Client: The ribosomal silencing factor RsfS from Bacteroidota has a tryptophan near its C-terminus that a minibinder could rest against. Here are the sequences.

Target: MTALSSKNKTTTLEEAIVDGLLEKKGKDAVIMDFSKMQNIAFERFIICSGSSTTQVNAIADAIIDSTITQCKEKPWHTEGRNNAEWILLDYGNIVVHIFLPEKREFYKLEDLWADAIMKPIEER

Starting binder: GHGDEDDLPRVLREVREAANRIAAALQNGDLQEGIRLLKEAIRAHPDFAPLFRYTFRSALRSTKNFTDEEIEEAERYVDEHLRQ

Where does the binder sit?

Consultant: Its first helix lies against that tryptophan, target W113, and the neighboring L112. A binder loop meets target Y107, and the third helix crosses strands bearing target W86 and L88. All structures and binding effects here are computed, with nothing made or measured. Each candidate puts substitutions into the running best binder and is compared with it.

Client: What does A24D+F48Y do?

Consultant: It is expected to be a stronger binder and becomes the running best. In the loop, Y48 keeps phenylalanine's packing on target Y107 and adds a hydrogen bond to that residue's backbone. Binder S62 also gains a bond to the target A41 backbone. Position 24 has no steady contact either way, so tyrosine is the likelier contributor, though it isn't isolated.

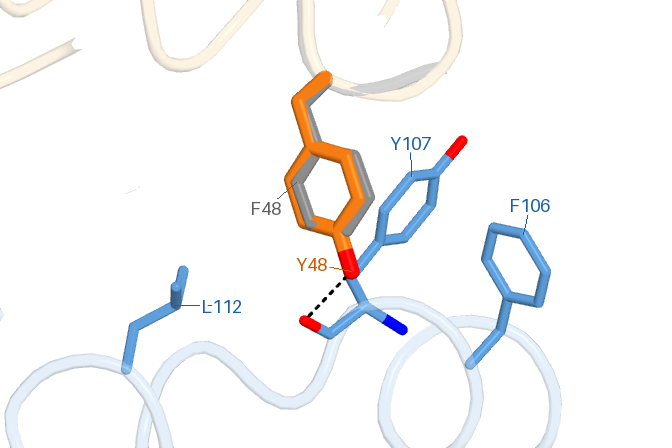
F48Y near target F106, Y107 and L112, with the old side chain gray, the new one orange and target residues blue. Only one of the repeated predictions is pictured each time, with dashes for its possible hydrogen bonds; the text goes by what most predictions agree on, which may be fewer bonds.

Client: And L12V+P50S?

Consultant: That is a large predicted loss. In the first helix, the shorter V12 keeps target L112 but trades K108 for D111. In the third, S50 still touches target W86 and adds a hydrogen bond to E79, evidently without compensating.

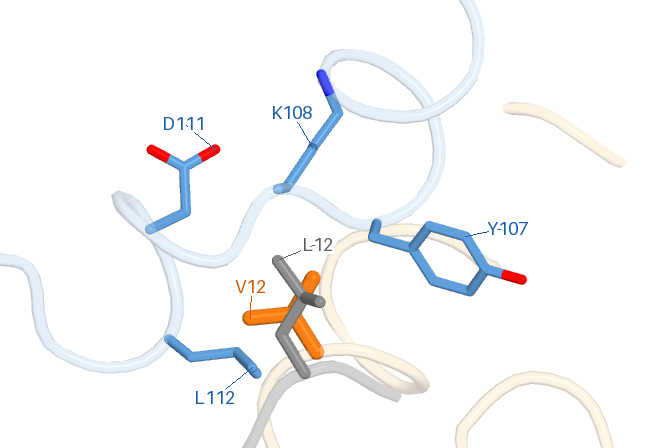
L12V beside target Y107, K108, D111 and L112.

Client: How does A19W+Q27L fare?

Consultant: It is predicted to stabilize the complex, and both first-helix substitutions carry forward. A19 touches only target W113, whereas tryptophan's broad ring spans F42 and W113, plausibly burying more nonpolar surface. L27 packs against target N39, which glutamine only grazes. The binder also shifts, so the credit is hard to assign.

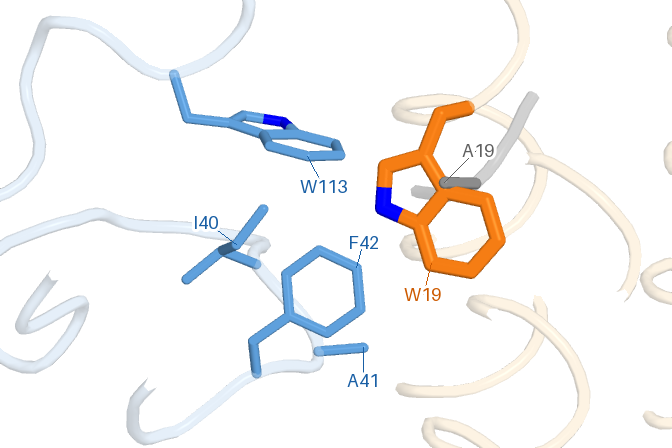
A19W among target I40, A41, F42 and W113.

Client: What about D24S+L51R?

Consultant: Expect a much weaker binder, with no reliable placement on the target. D24 only brushes target N39, but L51, in the third helix, lies against W86 and Y107. A charge in that nonpolar setting is the likelier problem.

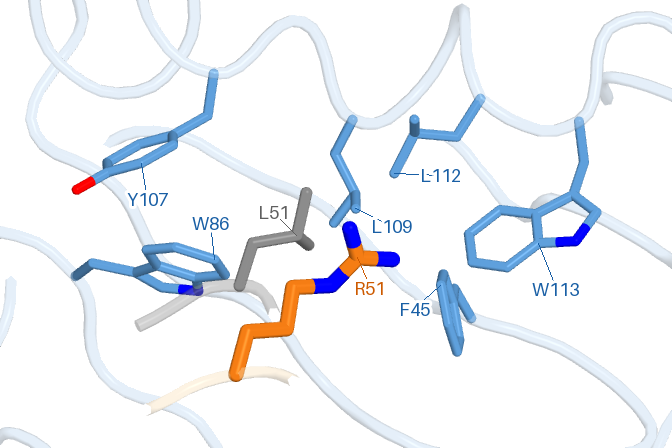
L51R with target W86, Y107, L109 and W113.

Client: And A23L+L51H?

Consultant: The pair is predicted to destabilize the complex greatly. L23 makes fuller contact with target N39 than alanine does, but H51 leaves W86 and Y107 for L112 and W113 as the binder moves. A polar ring may be a poor replacement for leucine here.

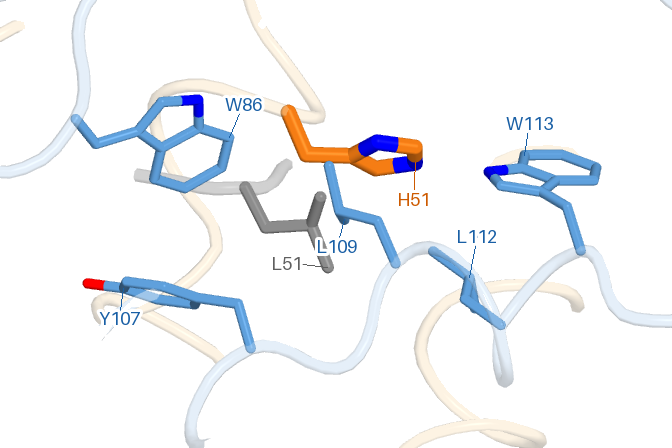
L51H with target W86, Y107, L112 and W113.

Client: What comes of L8Q+Y54L?

Consultant: A predicted loss. In the first helix, Q8 exchanges leucine's packing on target D111 and L112 for K108 and a bond to the F106 backbone. In the third, L54 keeps target L88 and reaches D90 and V95, but gives up the tyrosine's contacts with E79 and W86.

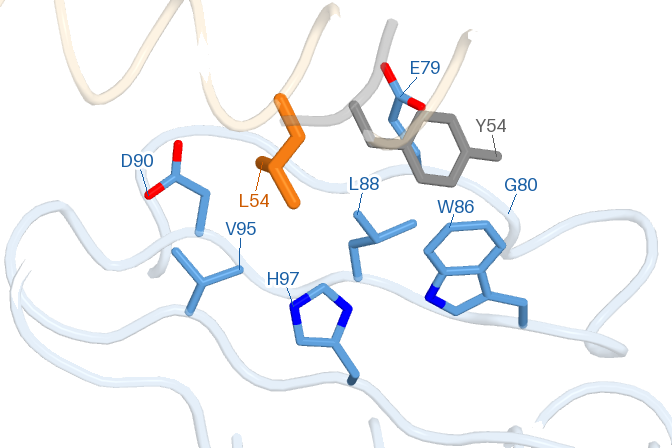
Y54L near target E79, W86, L88 and V95.

Client: How about R57H+S58R in the third helix?

Consultant: It is expected to be a far weaker binder. H57 touches target H77 without arginine's hydrogen bond. R58 abandons serine's bond to target D90 for the backbones of A41 and G92. The binder is displaced, perhaps to accommodate that long side chain.

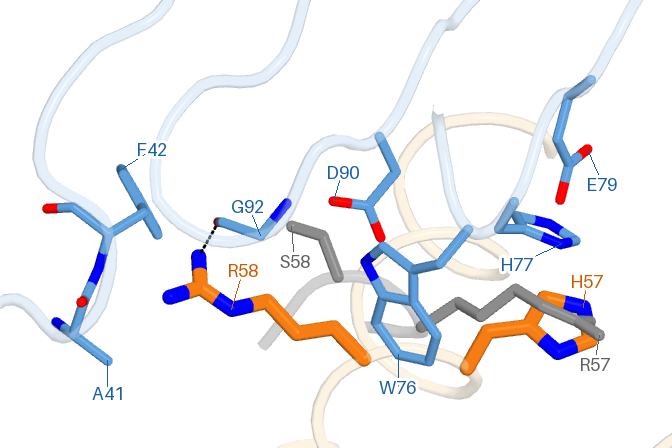
R57H+S58R near target A41, H77, D90 and G92.

Client: And L27Q+S62E?

Consultant: The predicted loss is large. Restoring glutamine removes the packing on target N39, while E62 loses serine's bond to the A41 backbone, and the binder shifts. Glutamate is longer and cannot donate a hydrogen bond, which may matter here.

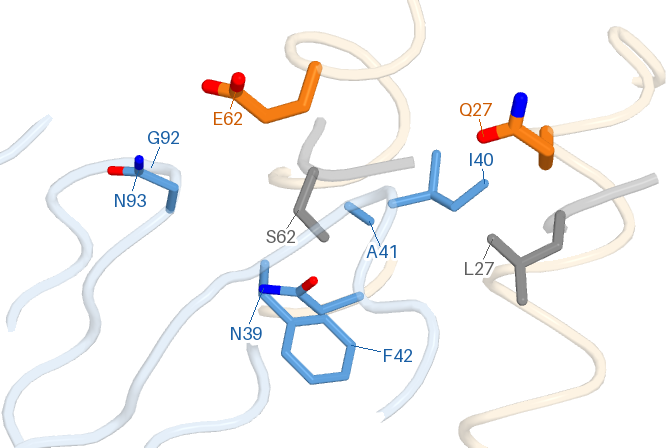
L27Q+S62E near target N39, A41, G92 and N93.

Client: What happens with Y54L+T55F?

Consultant: This should be a much weaker binder. L54 again leaves target E79 and W86. F55 extends threonine's contact with target F42 to W113, but the binder repositions and its W19 loses both those residues. Either substitution could be responsible.

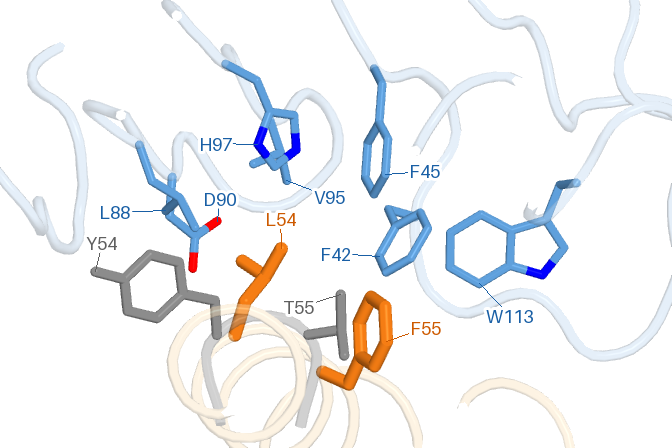
Y54L+T55F near target F42, F45, L88 and W113.

Client: What about S62A+T63S?

Consultant: Both are small changes, yet they are predicted to destabilize the complex substantially. A62 lacks the hydroxyl that bonds to the target A41 backbone, and S63 loses threonine's packing on A41. The binder moves, suggesting that this end of the third helix helps position it.

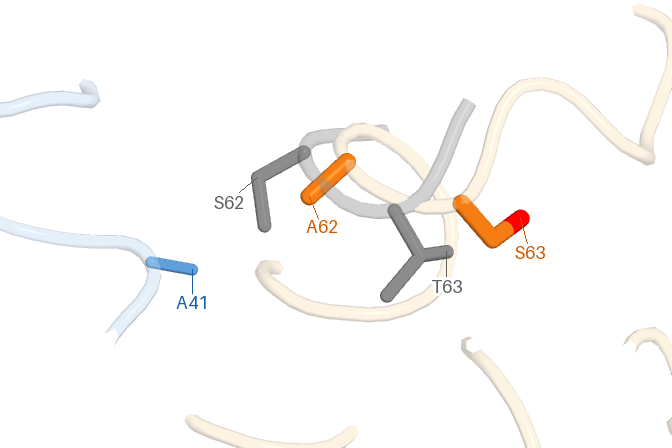
S62A+T63S beside target A41, with the old binder laid onto the new pose.

Client: And L27M+P50Y?

Consultant: A large loss is predicted. M27 retains target N39. Where proline makes only glancing contact, Y50 bonds to the backbones of target E79, G80 and W86. However, binder Y48 loses target F106 and binder L51 loses Y107, so the added bulk may disturb its neighbors.

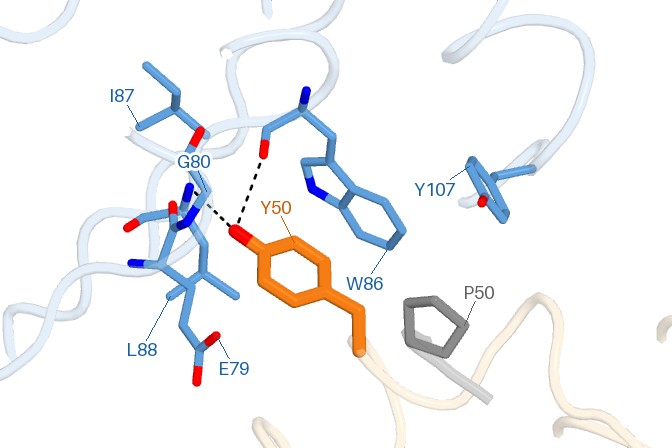
P50Y near target E79, G80, W86 and L88.

Client: How does L51N+R57A compare?

Consultant: It is expected to bind far more weakly. N51 preserves the contacts with target W86 and Y107 and adds a bond to the Y107 backbone, but burying an amide may be costly. A57 is too short to keep arginine's bond to target H77.

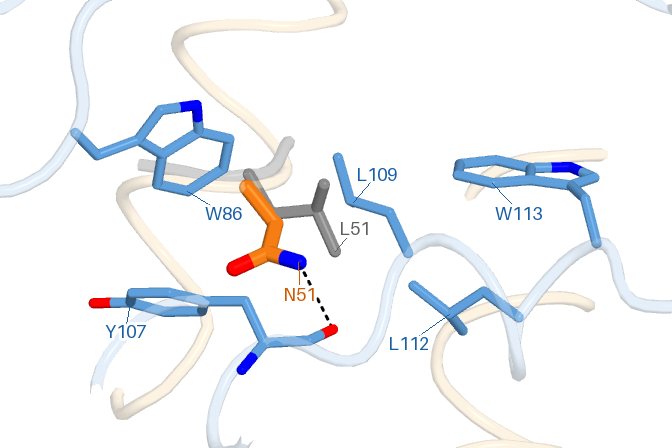
L51N with target W86, Y107, L109 and L112.

Client: What does L12P+R57Y give?

Consultant: A steep predicted loss, with a shift in position. P12 loses target K108 and scarcely reaches L112, and proline may also distort the first helix. Y57 rests on target H77 without arginine's hydrogen bond.

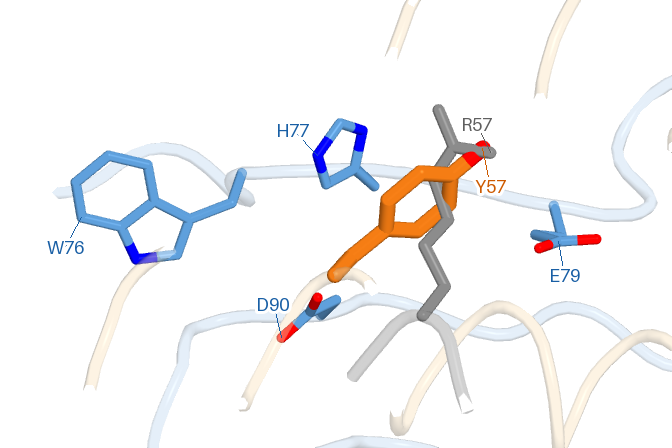
R57Y near target W76, H77, E79 and D90.

Client: And R16W+D47F?

Consultant: They are predicted to destabilize the complex severely, and the binder has no dependable placement. R16 ordinarily lies on target L112, while D47, in the loop, skims F106 and Y107. Two bulky rings may not fit, but there are no trustworthy new contacts to judge by.

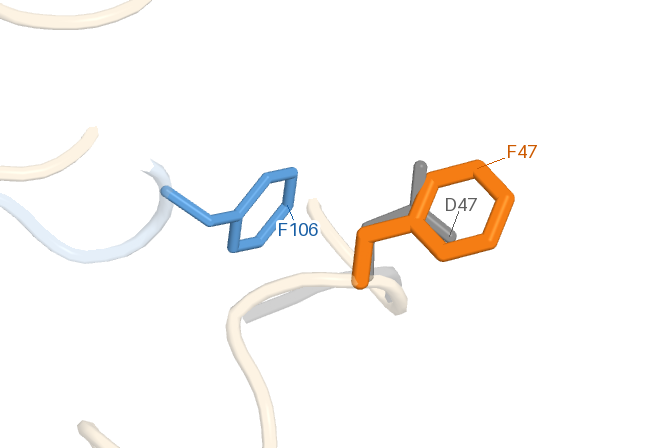
D47F near target F106, with the variant laid onto the earlier design's pose.

Client: What about Y54L+K64E?

Consultant: It is expected to be a weaker binder. Loop position 64 has no steady target contact with either charge. That points toward L54, which touches target F45, L88 and V95 but again lacks E79 and W86. Tyrosine's flat ring probably suits this strand surface better.

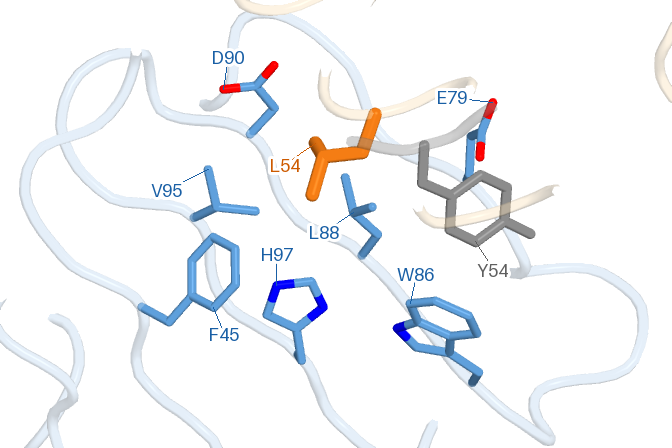
Y54L near target F45, E79, W86 and L88.

Client: How does L8R+T55F fare?

Consultant: It is a predicted gain and becomes the running best. R8 trades leucine's contacts with target D111 and L112 for packing on F106 and K108, plus bonds to the E105 and F106 backbones, which suit arginine's donor groups. T55 touches only target F42, while F55 fills a nonpolar patch of F42, F45, W86, L109 and W113. Neither is isolated, but the contrast with Y54L+T55F suggests that phenylalanine's value depends on its company.

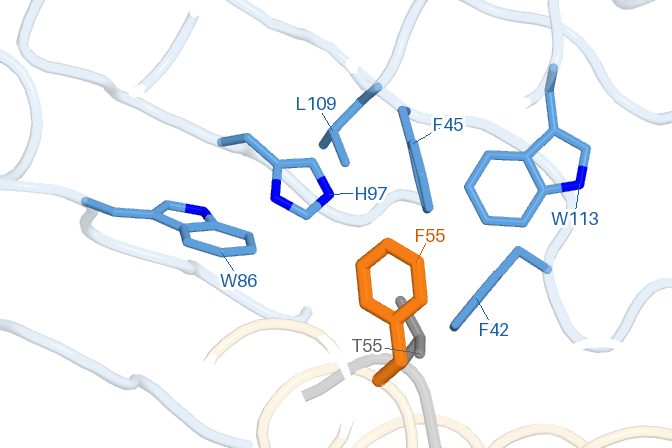
T55F among target F42, F45, W86, L109 and W113.

Client: And D47P+Y54L?

Consultant: That pair is predicted to destabilize the complex heavily. P47 keeps target F106 and adds packing and a backbone bond with Y107. L54 forfeits tyrosine's packing on target E79 and W86 and its bond to the W86 backbone. As the binder shifts, its W19 comes off target F42 and W113.

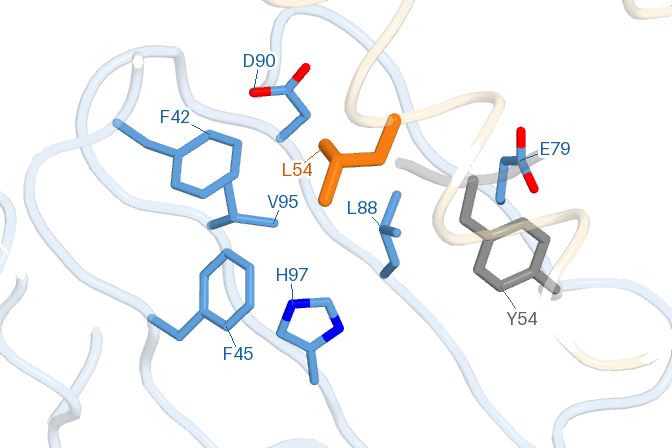
Y54L near target F42, F45, E79 and L88.

Client: What about W19A+N20M?

Consultant: The prediction is a large loss. M20 reaches target I40, where asparagine only brushes W113, but A19 has no steady contact. Removing the ring that spans target F42 and W113 is the likeliest cause.

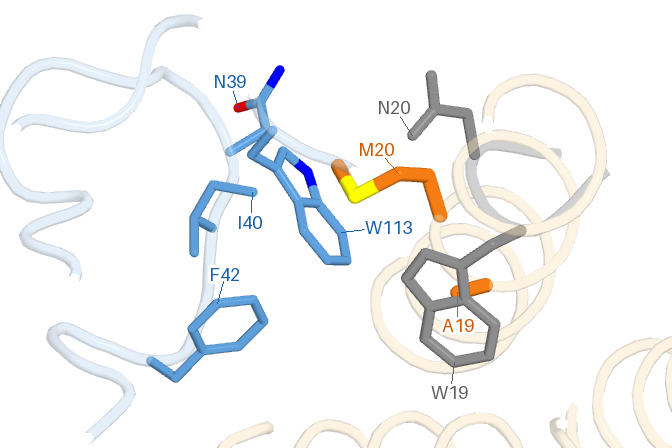
W19A+N20M near target N39, I40, F42 and W113.

Client: Which design comes out best overall?

Consultant: The one carrying L8R+A19W+A24D+Q27L+F48Y+T55F. It is expected to be a much stronger binder than the start, and its interface is modelled with confidence.

Final binder: GHGDEDDRPRVLREVREAWNRIADALLNGDLQEGIRLLKEAIRAHPDYAPLFRYFFRSALRSTKNFTDEEIEEAERYVDEHLRQ

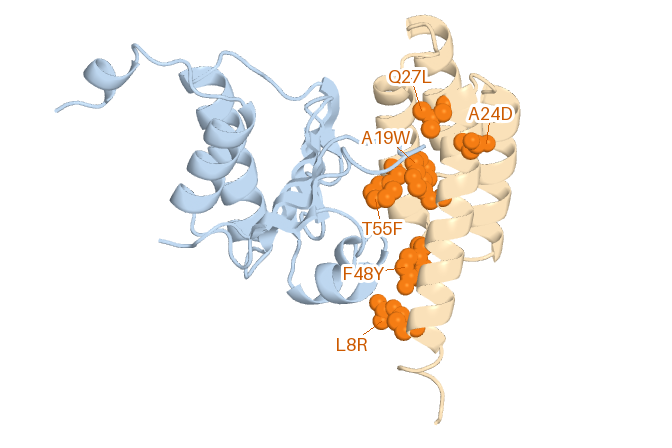
The final complex, with the target pale blue, the binder pale orange and side chains that differ from the start as orange spheres.

Client: So what does this target want from a binder?

Consultant: The predictions favor aromatic and other nonpolar side chains at the center. Binder W19 and F55 cover target F42 and W113, L51 meets W86 and Y107, Y54 lies across E79, W86 and L88, and Y48 rests on F106 and Y107. Binder L12 and V15 cover target L112.

Around these, they favor well-placed polar groups. Binder R8 bonds to the target E105 and F106 backbones, R16 pairs with D115, and R57 with E79. Small hydroxyl side chains suit binder positions 58 and 62, reaching target D90 and the A41 backbone.

Because substitutions come in pairs, the cautions are inferences. The predictions disfavor polar residues at binder position 51, leucine at 54, alanine at 19, valine or proline at 12, and replacing P50, R57 or S62. Extra hydrogen bonds alone do not ensure a predicted gain, especially when the existing nonpolar packing is disturbed.